Engineer: The target is a SnoaL-like polyketide cyclase from Chitinophaga, with this sequence: MNKEIVKRFNEAFLEKGDLQAFDEIISPDFINHTAMPGISKGKDGILQLYRDVIQPALPDLRIEIYDMIAEGDTVVTRKAIIGTLHAPFMGMPGNGQQVIIPTIDIVKLKDGKYMEHWAERHIQQASI

The starting minibinder is: SRERALKIIREGRRALAAIRREGDAESIREAYYYAYLLKELLEELKGGDDPELLREIRELFERVAEAMEKALKRRAQ

Structure prediction before any mutation:
């Protein structure tokens, strides 16, 4: 159901760059409410940010999902984005250090597609 | 600190010039980096006693955001 769709977005698209999964999951009417100004809030903005900023900075990106809570059309995910930082991202210069980005995001879905998204996160250097 | 803010402004202006000239993936990543730092500075320094510094940071942030929007639209075509 909706939790499986959110898992697929994280595993297939974010981790592996599966553009078919991205295209199937993200609605053409999608709105990313917490997009950085200058970045489109729509479907194209997520893809552009992924290709031009995120993937080059974190080519080995992995997602660890800690909690998922679903109610109606809403899914809340508590997760971490983990990887090796190769380029500047989120105010941290990339010098090959391990980073972790704790994230809480909220997705509203309709007909099995992402319609709206909010997220809060920050980057920190990973330590043992 | 004011010295750190001024450094970020100087570097942010260079990133703005670079993305306006090149508009390539590297210049977009650098602009995004400074947009993030400028946004953090605005939050950190709001309610402070240096309104001219805040105005300068806000103006630069807006220009960087505009330049990113233009560069990303160009690459999508």

Analyst: All structures and outcomes here are computed rather than measured, with binding judged by scoring predicted interfaces.

Engineer: What does R29W/K39M/E69N do to the binder?

Analyst: R29 rests against target V53 and P56, K39 meets target M36, and E69 forms a backbone-to-backbone hydrogen bond with target G38. The predicted effect is negative, with no reliable binding arrangement. Three contact sites change together, so none can be singled out.

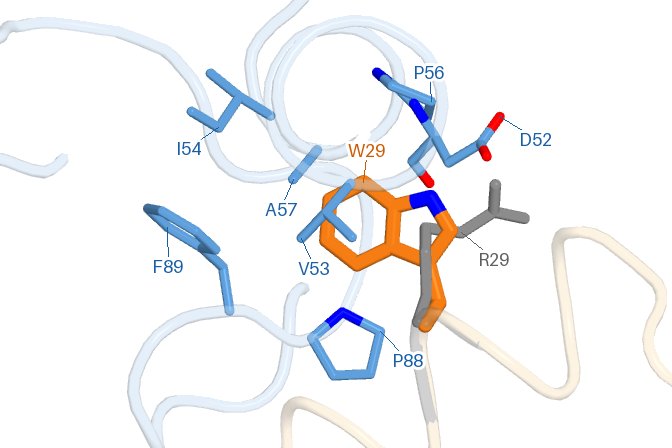
R29W near target V53 and P56, with the old side chain gray, the new one orange and target residues blue. The close-ups each come from a single predicted structure, whose polar contacts are dashed; only those that persist from model to model count as bonds in the text.

Engineer: How about Y33S/Y36F, on the second helix?

Analyst: Y33 lies against target P88, G91, M92 and P93, and Y36 between target M36 and M90. This candidate scores below the start and has no dependable pose. Losing a ring at 33 or a hydroxyl at 36 could be responsible.

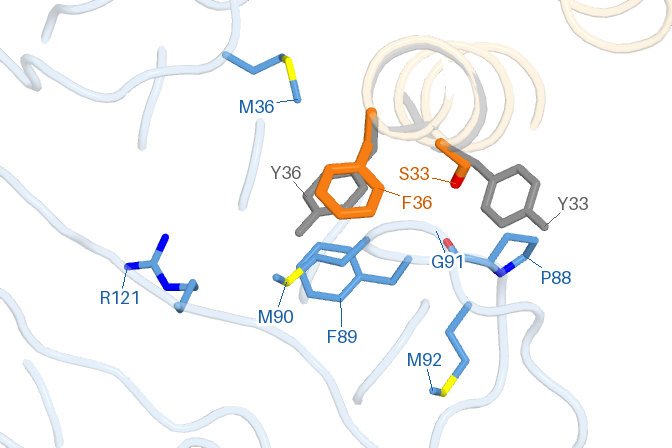
Y33S/Y36F beside target M36 and P88 through M92.

Engineer: And L37F/E69K?

Analyst: L37 touches target G91, while E69 sits at target G38. The pair is inferior by the score, and its placement is uncertain. A bulkier ring might crowd the target loop, but the charge reversal could matter too.

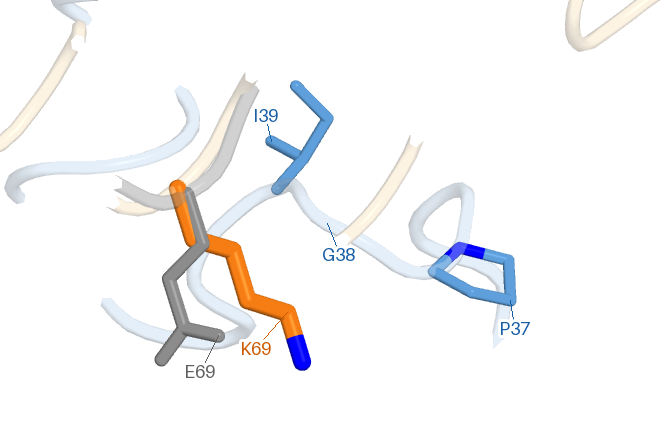
E69K near target P37, G38 and I39.

Engineer: What happens with A25I/Y33F?

Analyst: A25 only grazes target D52, and Y33 covers the target loop around G91. The candidate scores below the start, without a trustworthy pose. Both mutations add hydrophobic character, which may suit neither an aspartate nor exposed loop backbone.

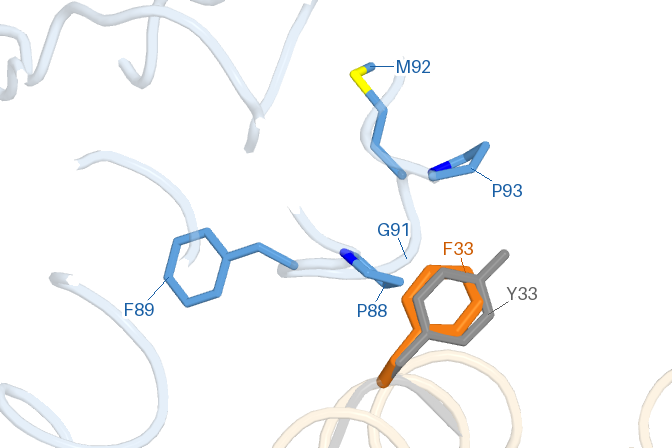
Y33F beside target P88, G91, M92 and P93.

Engineer: What about Y32H/L37E?

Analyst: Y32 nestles among target M36, I39, L49, V53 and F89, and L37 meets target G91. The predicted effect is negative, and the model cannot place the binder with confidence. More polar side chains probably suit this greasy surface poorly, though the two are not separated.

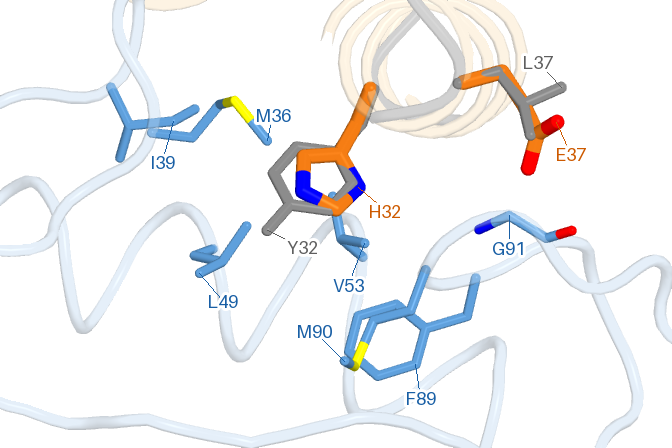
Y32H/L37E with target M36, I39, L49, V53, F89 and G91.

Engineer: How does Y36F/E69A/A76Q fare?

Analyst: Y36 contacts target M36 and M90, E69 bonds to target G38, and A76 brushes target Q48. The combination is inferior by the score, with no settled pose. Both candidates containing Y36F have lost ground, but neither isolates it.

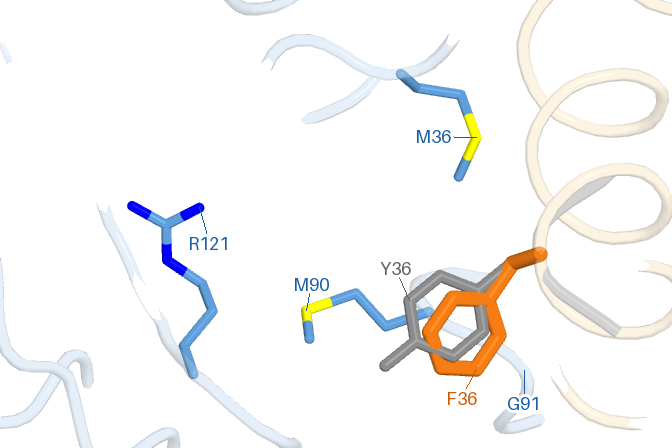
Y36F near target M36, M90 and R121.

Engineer: What comes of I28L/K39R?

Analyst: I28 just reaches target V53, and K39 lies against target M36. This scores below the start, and the docking is uncertain. Both mutations are conservative, and the contacts do not explain the loss.

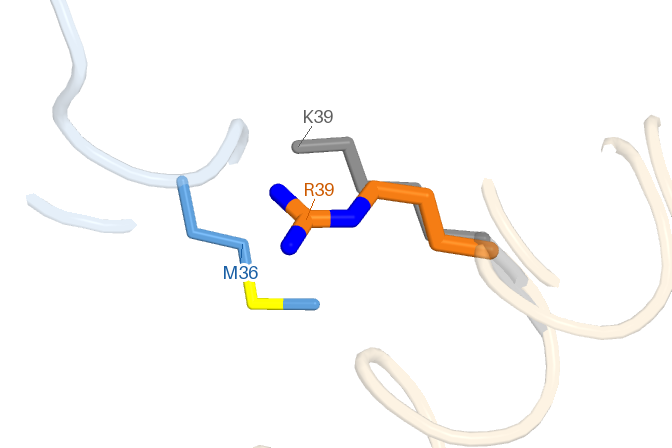
K39R beside target M36.

Engineer: And Y36M alone?

Analyst: The tyrosine spans target M36 and M90. Replacing it has a negative predicted effect and leaves no credible pose. A flexible chain probably cannot match the broad face that the ring offers those methionines.

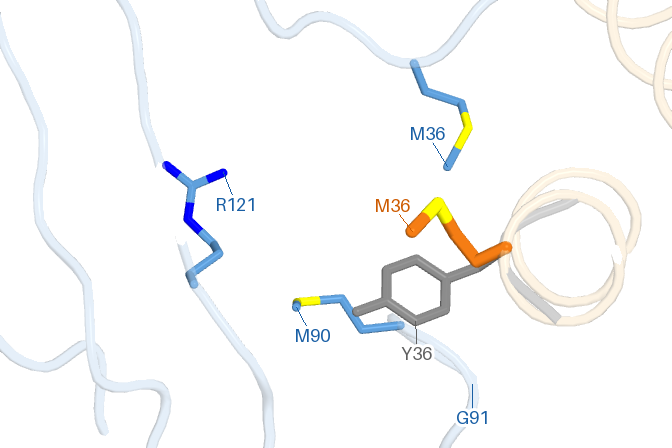
Y36M near target M36 and M90.

Engineer: And Y33H alone?

Analyst: The tyrosine leans on target P88, G91, M92 and P93. The predicted effect is strongly positive, making this the current lead. H33 gives up P93, keeps the other contacts and hydrogen bonds to the backbone of target F89 and G91. Binder A35 also gains contact with target M36. Histidine likely fits because it combines a flat ring with well-placed polar atoms, which neither serine nor phenylalanine does.

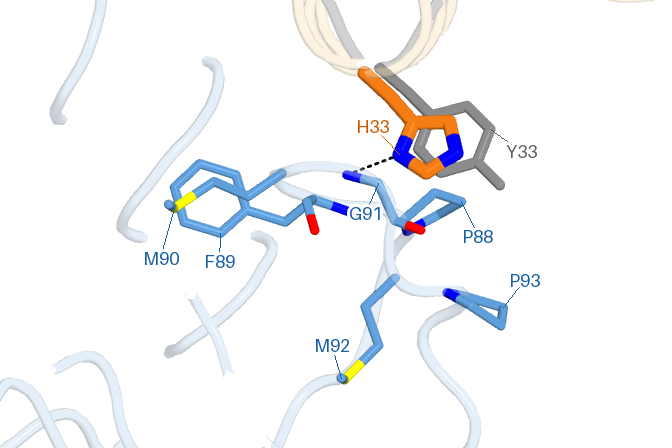
Y33H beside the target loop from P88 to P93.

Engineer: With H33 in place, what does K7R/K39L/L72F do?

Analyst: K7, on the first helix, has no stable target contact. K39 meets target M36, and L72 touches target Q48 and hydrogen bonds to it through the backbone. The candidate scores far below the current lead, with no reliable pose. Either interface mutation could be the cause.

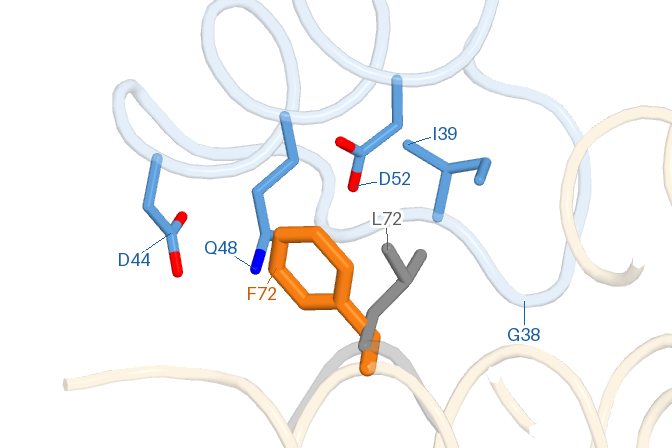
L72F near target I39, Q48 and D52.

Engineer: How about I9V/E30T?

Analyst: I9 has no lasting contact with the target, and E30 only skims target P88. This is superior by the score and becomes the current lead. Neither new residue holds a steady target contact, so the interface offers no clear explanation.

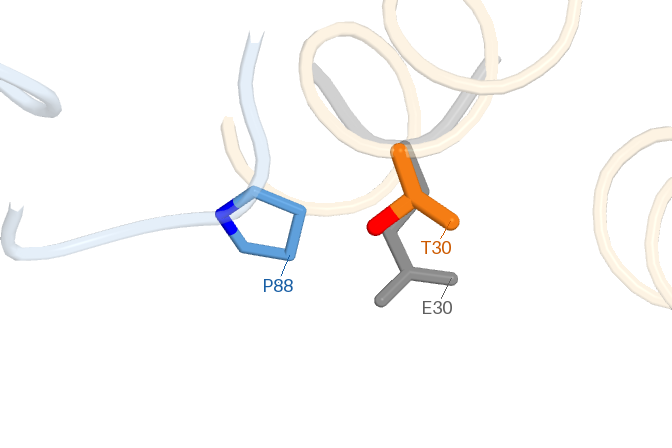
E30T near target P88.

Engineer: What about P51V/F61L/L72F, on the third helix?

Analyst: P51 makes no regular target contact, F61 rests on target M36 and P37, and L72 meets target Q48. The predicted effect is strongly negative, and the pose is unresolved. Losing the ring at 61 may weaken packing, though the other mutations confound that reading.

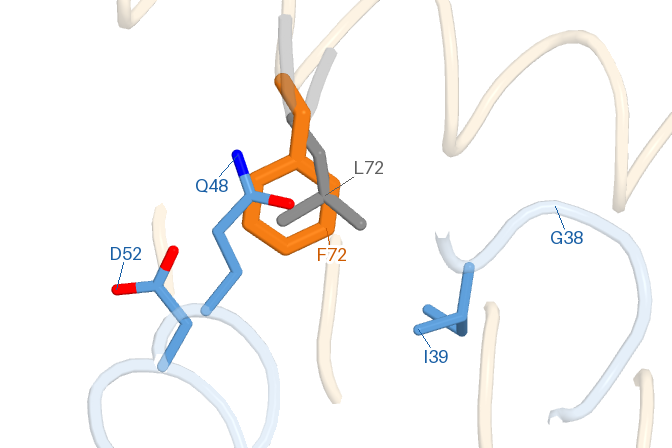
L72F with target G38, I39, Q48 and D52.

Engineer: What does K39L do by itself?

Analyst: The lysine runs alongside target M36. The candidate is far inferior by the score and lacks a dependable pose. Lysine's long, slender chain and charged tip may suit this spot better than a branched hydrocarbon. This mutation could account for the K7R/K39L/L72F result.

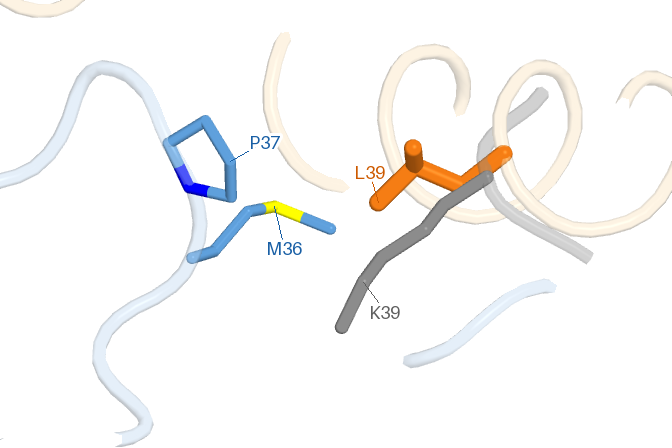
K39L beside target M36 and P37.

Engineer: And K39L/L72F together?

Analyst: In the current lead, these positions touch target M36 and Q48, respectively. The pair scores far below it, although a pose does emerge. L39 still meets target M36, but binder F61 loses that contact. F72 reaches target I39, Q48 and D52, without the backbone hydrogen bond. The ring may help settle the pose, yet it does not offset K39L.

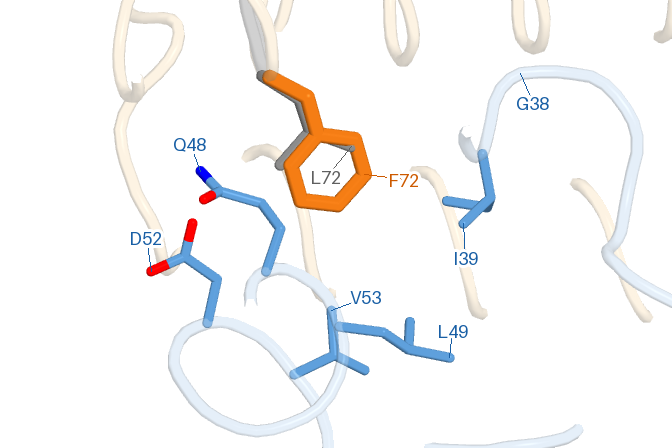
L72F among target I39, Q48, L49 and D52.

Engineer: What happens with E69P?

Analyst: E69 lies against target G38, joined backbone to backbone. The predicted effect is strongly negative, with no convincing placement. Proline lacks an amide hydrogen and tends to bend helices, so it probably disturbs the geometry of that bond.

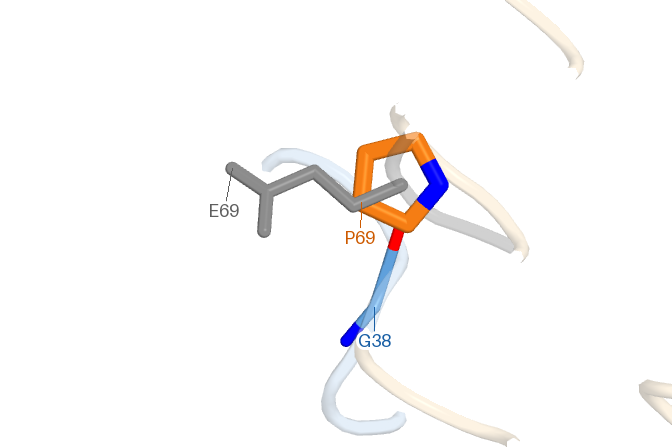
E69P beside target G38.

Engineer: And Y36E?

Analyst: Y36 still bridges target M36 and M90. This candidate scores far below the current lead and cannot be placed reliably. As with Y36M, the ring is gone, and a charge between two methionines is probably a further penalty.

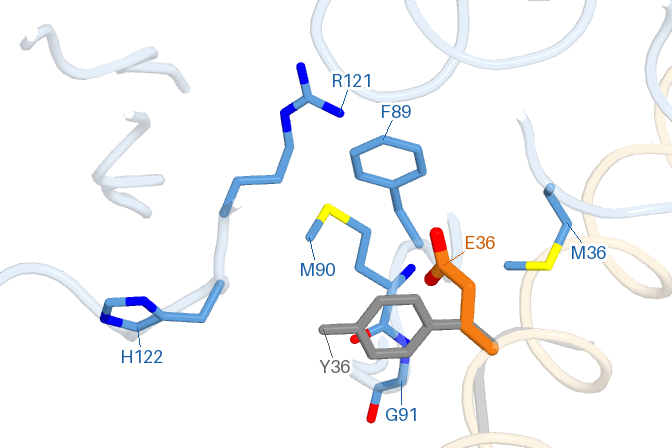
Y36E near target M36, M90, R121 and H122.

Engineer: How does K46E/E62D/L72F fare?

Analyst: Neither K46, in a loop, nor E62, on the third helix, steadily touches the target, while L72 meets target Q48. The candidate is superior by the score and takes over as the current lead. F72 trades the hydrogen bond for broader contact with target I39, Q48 and D52. Binder A25 now presses against target D52, and binder A35 leaves target M36. E46 and D62 stay clear of the interface. The larger ring plausibly helps when K39 and F61 are intact, but it is not tested alone.

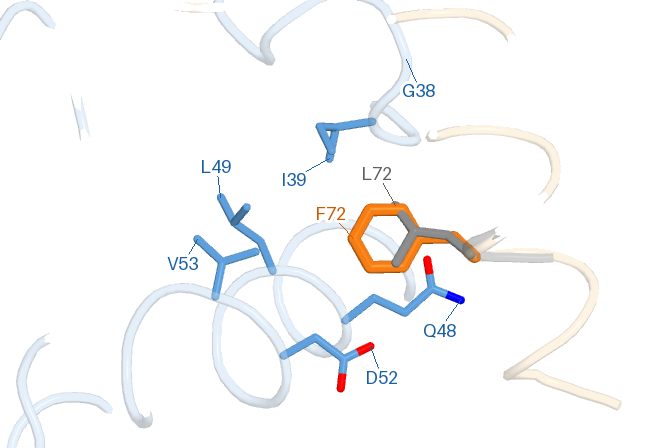
L72F with target I39, Q48, D52 and V53.

Engineer: What about K39L/R58E/F61L?

Analyst: K39 touches target M36, F61 covers target M36 and P37, and R58 has no steady partner on the target. The predicted effect is negative. L39 merely grazes target P37, and neither E58 nor L61 holds a target contact. Binder A25 loses target D52, and binder E69 loses its bond to target G38. The shorter side chains likely loosen the hold on this loop.

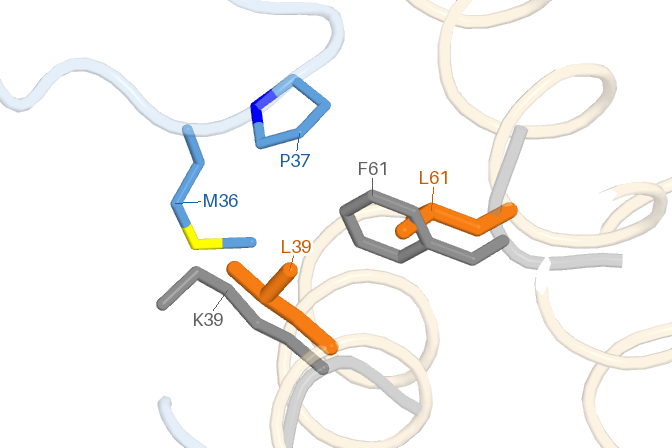
F61L and K39L near target M36 and P37.

Engineer: Which design comes out best overall?

Analyst: The one carrying I9V/E30T/Y33H/K46E/E62D/L72F, which scores far above the start and has a confidently predicted interface. Its sequence is: SRERALKIVREGRRALAAIRREGDAESIRTAYHYAYLLKELLEELEGGDDPELLREIRELFDRVAEAMEKAFKRRAQ

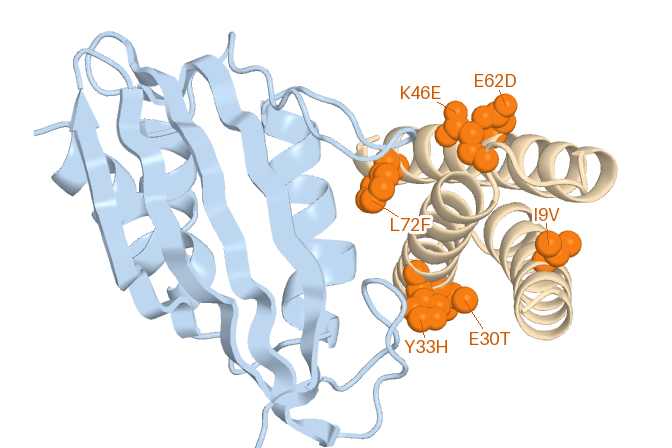
The final complex, with the target pale blue, the binder pale orange and side chains that differ from the start as orange spheres.

Engineer: What does this target want from a binder?

Analyst: The predictions favor aromatic rings against its hydrophobic patch: binder Y32 among target M36, I39, L49, V53 and F89, binder Y36 between target M36 and M90, and binder F61 over target M36 and P37. The clearest gain comes from binder H33, a compact polar ring that bonds to the backbone of target F89 and G91.

Around that core, the favored binder keeps K39 beside target M36, L37 at target G91, A65 at target P37 and E69 bonded to target G38. Binder R29 hydrogen bonds to the backbone of target D52, binder R75 forms a salt bridge with its side chain, and binder F72 lies alongside, although several of these preferences rest only on contacts or combined mutations.

On the binder, the predictions argue most directly against methionine or glutamate at 36, leucine at 39 and proline at 69.